# Shaping a minibinder against serine hydrolase FSH

Target, serine hydrolase FSH from saccharomyceta: MAPLRFLCLHGLGSNADIFKSQLGPLITELERDNSAEFIFVDGPVAQPAGPGIAGVYDGPYLGYFRCDQLPPAHDSIAAAFHLIDGIVEDEGPFDGVLGFSHGATLATAFLLHHTATRPHDPPWGPFRCAVFIAGLAPFEESGRRIRAVERGAVFKLPSVHVAGQEDEVFEESLNLYRLCERDGAALVVHEKGHLVPRERVDLMAVARAIRGLESKIVMI

Starting design, a 91-residue minibinder: LSEAFKKELEKAREAYKKALKEGDEEEIKKAELVYLQLSLLAQVEETDDLDELEDFKEDFAEENGLDLDDEDVEKIFEATKRYARLWRKRR

In silico complex, binder last:
């Protein structure tokens, strides 16, 4: 069985190499049994170093779209969608998208955009599953992130959600989890903050949840 | 076919049946297009030759009263072929 192939989207003020380093233990675990492989891409927008990045990782520090207003400027987010379209064409096909924080916002915004603008495409579009680490929902026109209590489950694809109990965005990550259809969504909660978990017990729980996506995706 | 896909296809079939009983014309068409889309994707797994999808589309349309000249039908068919070719590239 071929490994699940993920497009990985880094956090704000980070980059592809930093994110690959942060995911290192998880990559090692999932490559050991050929469960998944990971493709990384830099955002095109220069940014200040993100939380936990300055003083730990060398630059450049990047984002996928400008975050100087809420909601993000339409032209900036649209350019990010074109970046994803190009990567899918050049490096695809992918089975899923994996986003951390800012990258999860882009991933979820792209999924909604694709559904709205491509109604005749397969219902999951170019990504048949998703992994969200410190995940965040996309913005409405008001500048507020969409709310599960108002919208219910809007993302139908299978998903894995990783949320830290000490993360300032923990409740936002639970909101994204609830925006995803329950039957296909798995939640892994760890005790730390806004980071990719590295502790063995949390790592193995995440790896198990990602392996579980294979049986949930729509295969063709 | 995966169990997840079979579940989605059955849901689409049941939604179409419900729309035929209770829905207006727009609801019926919407449910039928979803059912067509998933039926075409299932046929992709059953066939090595994507040109055979044309015959399947025509049979589906005749069986269910779907208008082959409908722009939405043609767009679904072409999108399905495009995604099938993309996904088969890895195989």
């Amino acid at each position: 069985m071929a490994p699940l192939r993920f497009l990985c989207l880094h956090g704000l003020g980070s980059n592809a190499d930093i994110f690959k380093s942060q995911l290192g233990p998880l990559i090692t675990e999932l490559e050991r049994d050929n469960s998944a492989e990971f493709i990384f891409v830099d955002g095109p927008v220069a940014q200040p170093a993100g939380p936990g990045i300055a003083g730990v990782y060398d630059g450049p520090y990047l984002g996928y779209f400008r975050c100087d207003q809420l909601p993000p400027a339409h032209d900036s987010i649209a350019a990010a969608f074109h970046l994803i379209d190009g990567i899918v064409e050049d490096e695809g096909p992918f089975d899923g998208v994996l986003g951390f924080s800012h990258g999860a916002t882009l991933a979820t915004a792209f999924l909604l955009h694709h559904t709205a603008t491509r109604p005749h495409d397969p219902p999951w579009g170019p990504f048949r599953c998703a992994v969200f680490i410190a995940g965040l929902a996309p913005f409405e026109e008001s500048g507020r992130r969409i709310r599960a209590v108002e919208r219910g489950a809007v993302f139908k694809l299978p998903s894995v959600h990783v949320a830290g109990q000490e993360d300032e965005v923990f409740e936002e990550s639970l909101n994204l989890y609830r925006l995803c259809e329950r039957d296909g969504a798995a939640l892994v909660v760890h005790e730390k903050g806004h980071l990719v978990p590295r502790e063995r017990v949390d790592l193995m729980a995440v790896a198990r949840a990602i392996r579980g996506l294979e049986s949930k995706i729509v295969m063709i | 076919l995966s169990e997840a896909f079979k579940k989605e296809l059955e849901k689409a079939r049941e939604a179409y049946k419900k729309a035929l009983k209770e829905g207006d014309e727009e609801e019926i068409k919407k449910a039928e297009l979803v059912y067509l889309q998933l039926s075409l994707l299932a046929q992709v797994e059953e066939t090595d030759d994507l040109d055979e999808l044309e015959d399947f589309k025509e049979d589906f349309a005749e069986e269910n009263g779907l208008d082959l000249d409908d722009e939405d039908v043609e767009k679904i068919f072409e999108a399905t072929k495009r995604y099938a070719r993309l996904w088969r590239k890895r195989r």

The site is mostly loops: the target's proline-rich stretch from His120 to Arg128, a patch around Pro93 and Asp95, and the tail from Val218 to Ile220. The binder meets it mainly with helices 1, 2 and 4.

All structures and outcomes here are computed, so read every binding effect as a prediction rather than a measurement. Each variant carries substitutions in the binder and is compared with the reference, the best design so far.

## Around the target's proline-rich loop

Q: The binder's Leu41, in helix 2, packs against the target's Pro122 and Ile220. Would L41K make the modelled grip firmer?

A: No, less firm. No reliable bound arrangement emerges, probably because a charged lysine is costly to bury between nonpolar side chains. The starting design remains the reference.

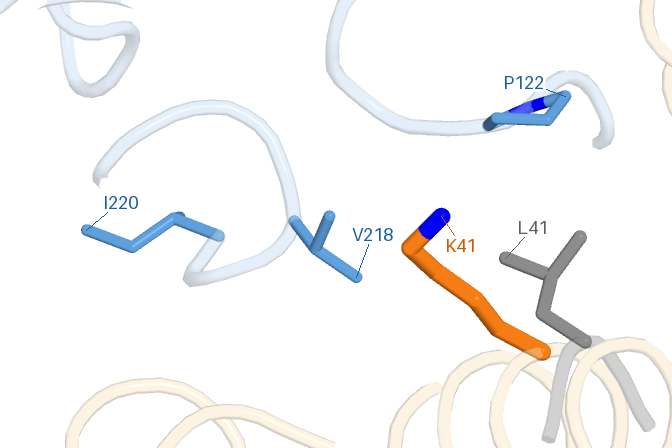
L41K near the target's Pro122, Val218 and Ile220, with the old side chain gray, the new one orange and target residues blue. Throughout, dashed lines are the polar contacts of just the one model drawn; only those that persist from model to model count as bonds in the text.

Q: The binder's Arg82, in helix 4, forms a salt bridge with the target's Asp121. Is R82N predicted to improve binding, or is it a liability?

A: Neither; it is neutral and is not kept. Asn82 finds no lasting partner, but the binder's Arg85 pairs with the target's Glu89. The original bridge may contribute little, or new contacts may offset its loss.

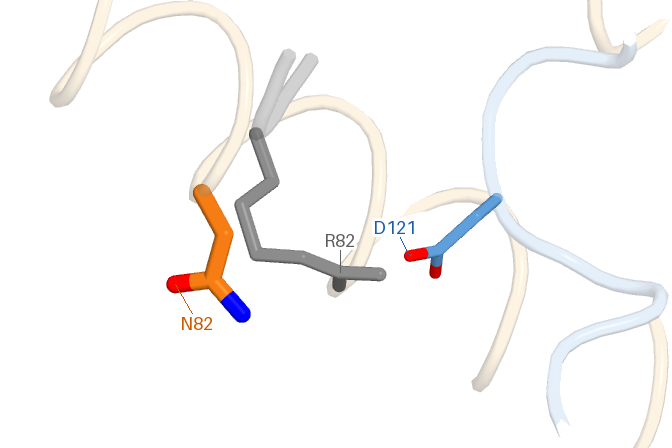
R82N beside the target's Asp121.

Q: The binder's Leu38, in helix 2, rests on the target's Trp124. True or false: L38V is predicted to outperform the reference in binding.

A: False, the two tie, and the reference stands. The shorter valine has no consistent target contact, while the binder's Leu41 now reaches Trp124, possibly compensating.

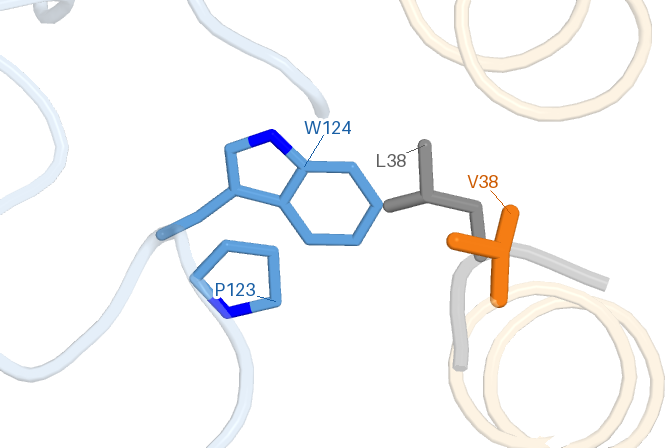
L38V near the target's Pro123 and Trp124.

Q: The binder's Glu8, in helix 1, lies against the target's Trp124, and its Ile76, in helix 4, against the target's His120. With E8M/I76Y, would the predicted hold be firmer?

A: No, about as firm as before, so neither is adopted here. Met8 covers the target's Pro123 as well as Trp124, and Tyr76 stays on His120. However, the binder's Asp72 loses its hydrogen bond to His120, and its Gln37 and Ala79 lose contacts with the target's Asp121. Gains and losses may cancel.

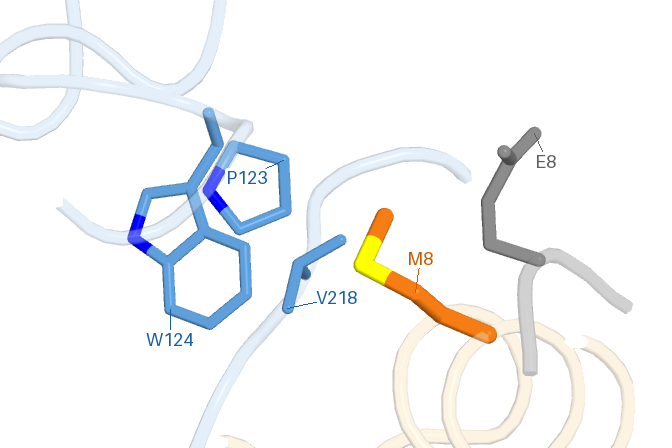
E8M among the target's Pro123, Trp124 and Val218.

Q: The binder's Glu8 still touches the target's Trp124, while its Glu32, in helix 2, has no regular target contact. Does E8M/E32K help or hurt predicted binding?

A: It helps, and this variant becomes the reference. Met8 settles against the target's Pro123 and Val218, nonpolar neighbours that plausibly suit methionine. Lys32 stays clear of the target but changes the binder's charge. Neither substitution is tested alone, so the credit belongs to the pair.

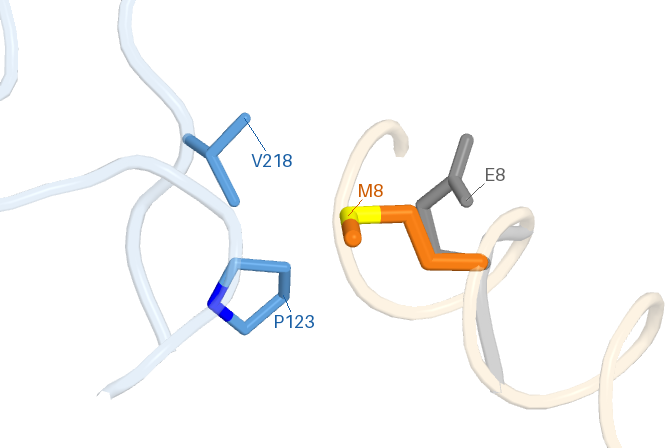
E8M near the target's Pro123 and Val218, with the old binder laid onto the new pose.

## Helix 4 and the target's Pro93 patch

Q: The binder's Lys89, late in helix 4, hydrogen-bonds to the backbone of the target's Glu89. True or false: K89P should beat the reference in modelled binding.

A: False, it underperforms and is dropped. Pro89 touches the target's Arg128, but the binder's Leu86 and Trp87 both leave the target's Pro93. Proline lacks the backbone hydrogen that a helix needs, so it probably distorts this end.

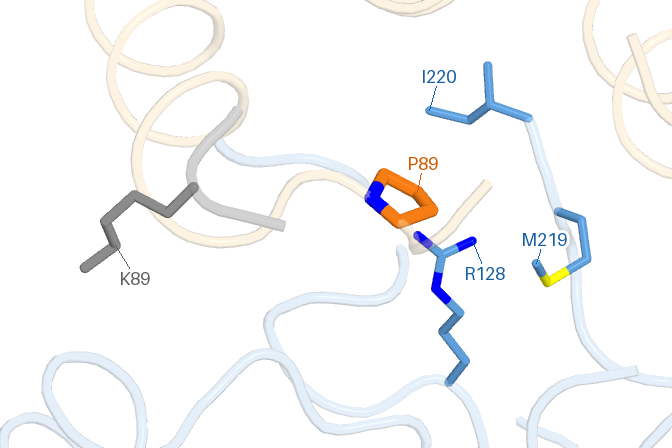
K89P with the target's Arg128, Met219 and Ile220, the old binder laid onto the new pose.

Q: The binder's Leu86 sits on the target's Pro93. Would L86V be expected to hold the target more tightly?

A: No, less tightly, so leucine stays. Val86 still touches Pro93, though the binder's Arg90 slips off the target's Arg5. Valine's shorter reach and poorer fit to helices may both matter.

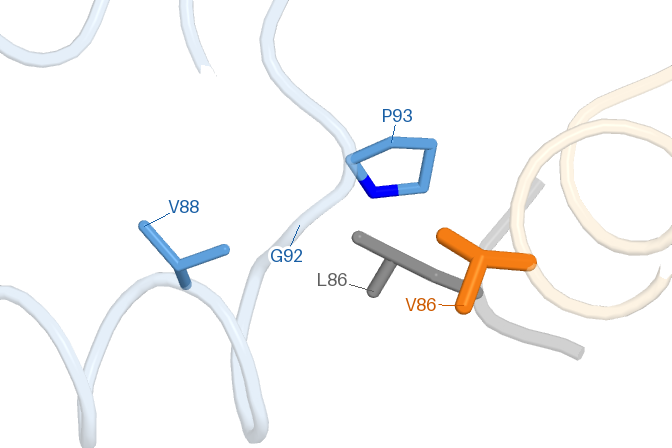
L86V near the target's Val88, Gly92 and Pro93.

Q: The binder's Trp87 spreads across the target's Pro93, Phe94 and Arg128. Is W87R a predicted asset or a liability for binding?

A: A liability, and it is discarded. Arg87 only grazes the target's Ile220, and the binder's Arg90 again loses the target's Arg5. Arginine likely cannot replace the broad aromatic face, and may be repelled by Arg128.

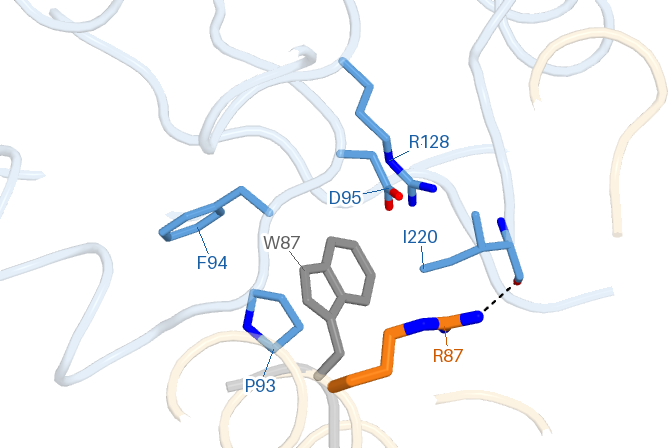
W87R amid the target's Pro93, Phe94, Asp95, Arg128 and Ile220.

Q: The binder's Ile76 contacts the target's His120. Its Arg90, just past helix 4, forms a salt bridge with the target's Asp95, hydrogen-bonds to the Pro3 backbone and leans on Arg5 and Pro93. True or false: I76L/R90I would outdo the reference in predicted binding.

A: False, it falls far short and is rejected. The model gives no dependable placement of the binder. Isoleucine cannot make arginine's polar bonds, which makes R90I a plausible cause, but the two effects cannot be separated.

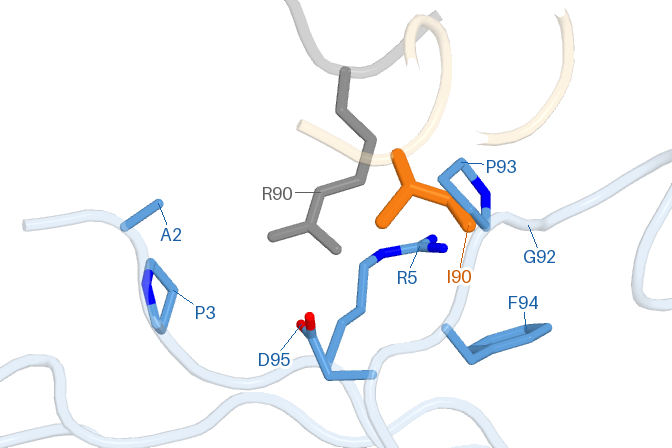
R90I near the target's Pro3, Arg5, Pro93 and Asp95, with the variant laid onto the earlier design's pose.

## Helix 2 and its neighbours

Q: The binder's Gln37, in helix 2, hydrogen-bonds to the backbone of the target's His120 and Asp121. Would Q37I give a firmer predicted hold?

A: Yes, far firmer, and this variant is the new reference. Ile37 packs against the same residues, and the binder's Leu38 regains the target's Trp124, although some contacts elsewhere lapse. Glutamine's hydrogen bonds may barely repay the cost of shedding water, whereas isoleucine buries nonpolar surface against the loop.

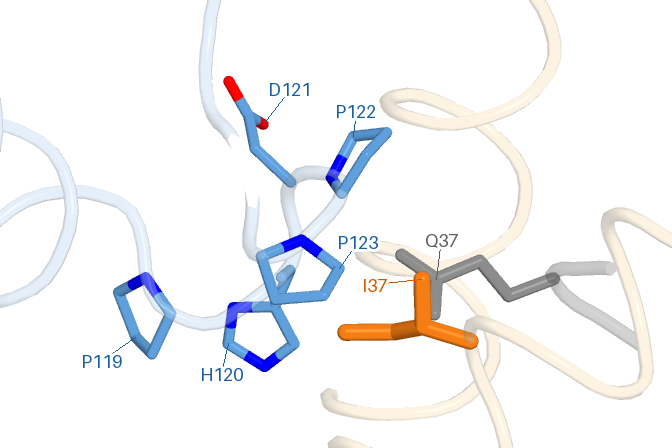
Q37I beside the target's loop from Pro119 to Pro123.

Q: The binder's Leu38 now lies against the target's Pro123 and Trp124. Does L38I improve modelled binding, or set it back?

A: It improves it, and is carried forward. Ile38 itself merely brushes Pro123, but the binder's Ile37 gains the target's Pro122, and its Tyr83 forms hydrogen bonds with the target's His114 and Asp121. The benefit seems indirect, perhaps better seating of the helices. Valine's earlier tie, with Gln37 still present, suggests that exact shape or context matters.

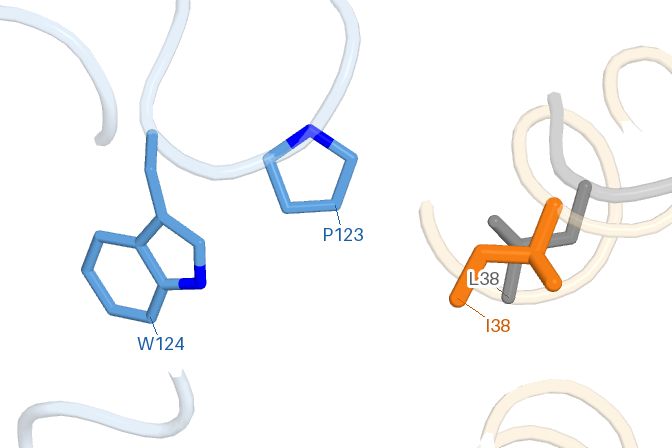
L38I near the target's Pro123 and Trp124.

Q: The binder's Ile38 and Lys89 only skim the target's Pro123 and Pro93, respectively. True or false: I38L/K89R is expected to bind better than the reference.

A: False, it does worse and is set aside. Leu38 returns to the target's Trp124, and Arg89 still only skims Pro93. The binder's Ile37 loses the target's Pro122, and its Lys11 loses a salt bridge with the target's Asp183. Undoing L38I is a likely cause, though Arg89 could contribute.

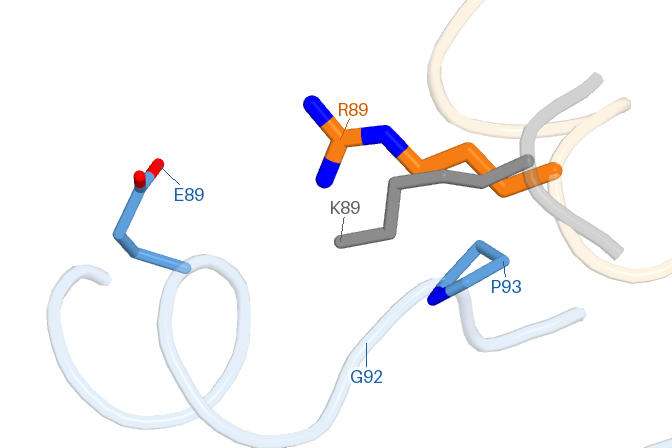
K89R near the target's Glu89, Gly92 and Pro93.

Q: The binder's Val34, in helix 2, lightly touches the target's Pro123, and its Ile76 rests on the target's His120. Would V34R/I76L tighten the computed grip?

A: No, it loosens it, and the reference stands. Arg34 packs on Pro123, Leu76 keeps His120, and the binder's Val44 gains the target's Ile220. These contacts do not explain the decline. Both variants containing I76L fare worse, but each carries another substitution.

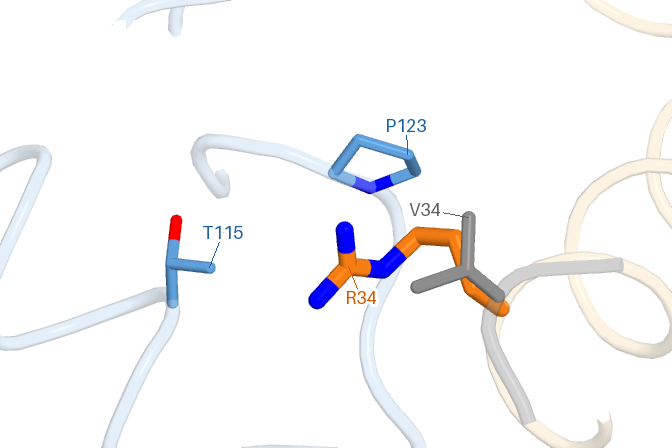
V34R near the target's Thr115 and Pro123.

Q: The binder's Leu41 sits between the target's Pro122 and Ile220, and its Asp72, in helix 4, packs against and hydrogen-bonds to the target's His120. Is L41F/D72K a gain or a liability for predicted binding?

A: A large liability, so it is not kept. Phe41 retains leucine's partners, but Lys72 hardly reaches His120, and the binder's Ile37 loses Pro122. The bulky ring may crowd the loop, the lost hydrogen bond may matter, or both.

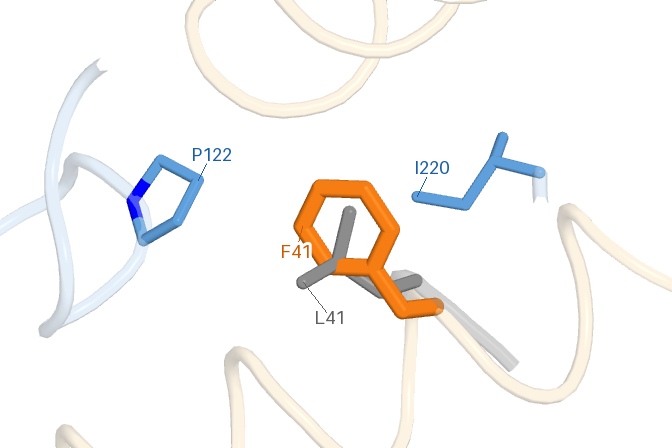
L41F beside the target's Pro122 and Ile220.

## The rim beside the target's Pro93

Q: The binder's Lys89 makes only glancing contact with the target's Pro93. True or false: K89R alone would outperform the reference in predicted binding.

A: False, they tie, and lysine stays. Arg89 hydrogen-bonds to the backbone of the target's Glu89, while the binder's Ile37 loses the target's Pro122. This rim position seems to accept either long, positive side chain, which points to I38L as the main cost in I38L/K89R.

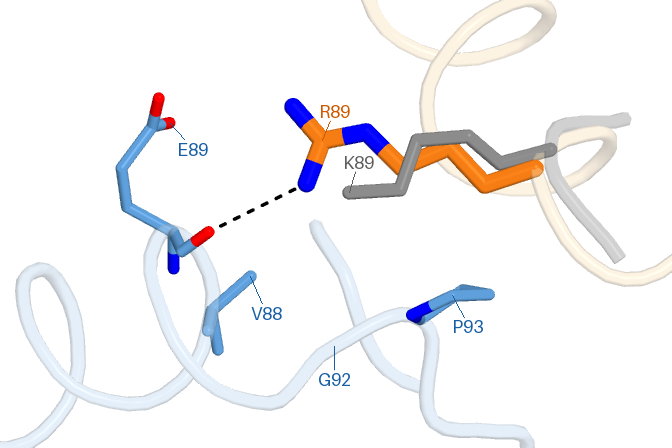
K89R near the target's Val88, Glu89, Gly92 and Pro93.

## What this target wants

The best design carries E8M/E32K/Q37I/L38I. It is predicted to bind far better than the starting design, with a confidently modelled interface.

Its sequence: LSEAFKKMLEKAREAYKKALKEGDEEEIKKAKLVYLIISLLAQVEETDDLDELEDFKEDFAEENGLDLDDEDVEKIFEATKRYARLWRKRR

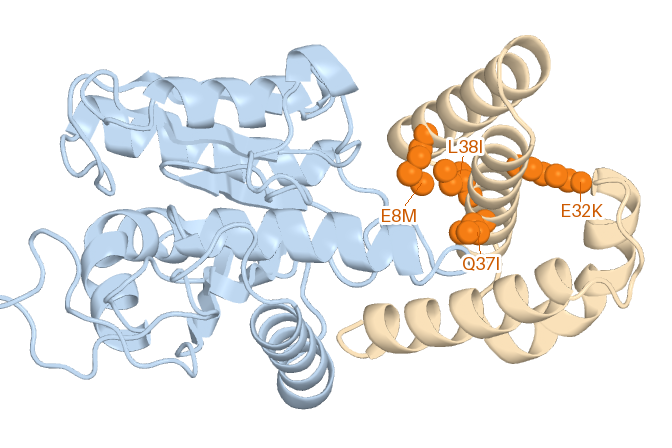
The final complex, with the target pale blue, the binder pale orange and side chains that differ from the start as orange spheres.

The predictions favor nonpolar packing along the target's His120 to Pro123 and its tail. On the binder, that means isoleucine at 37, the clearest single gain, isoleucine beside it at 38, and leucine at 41. Methionine at 8, against the target's Val218, is supported only together with Lys32.

On helix 4, they favor the binder's Leu86 against the target's Pro93 and a broad aromatic Trp87 beside the target's Arg128. The best model also keeps the binder's Asp72 and Ile76 on the target's His120, its Tyr83 bonded to the target's His114 and Asp121, and its Arg90 paired with the target's Asp95, though none is tested alone. The binder's Arg82 appears replaceable, and its position 89 takes lysine or arginine.

The predictions argue against lysine at binder position 41, valine at 86, arginine at 87 and proline at 89, and strongly against the pairs I76L/R90I and L41F/D72K. Extra contact with the target's Trp124 is no reliable sign of progress.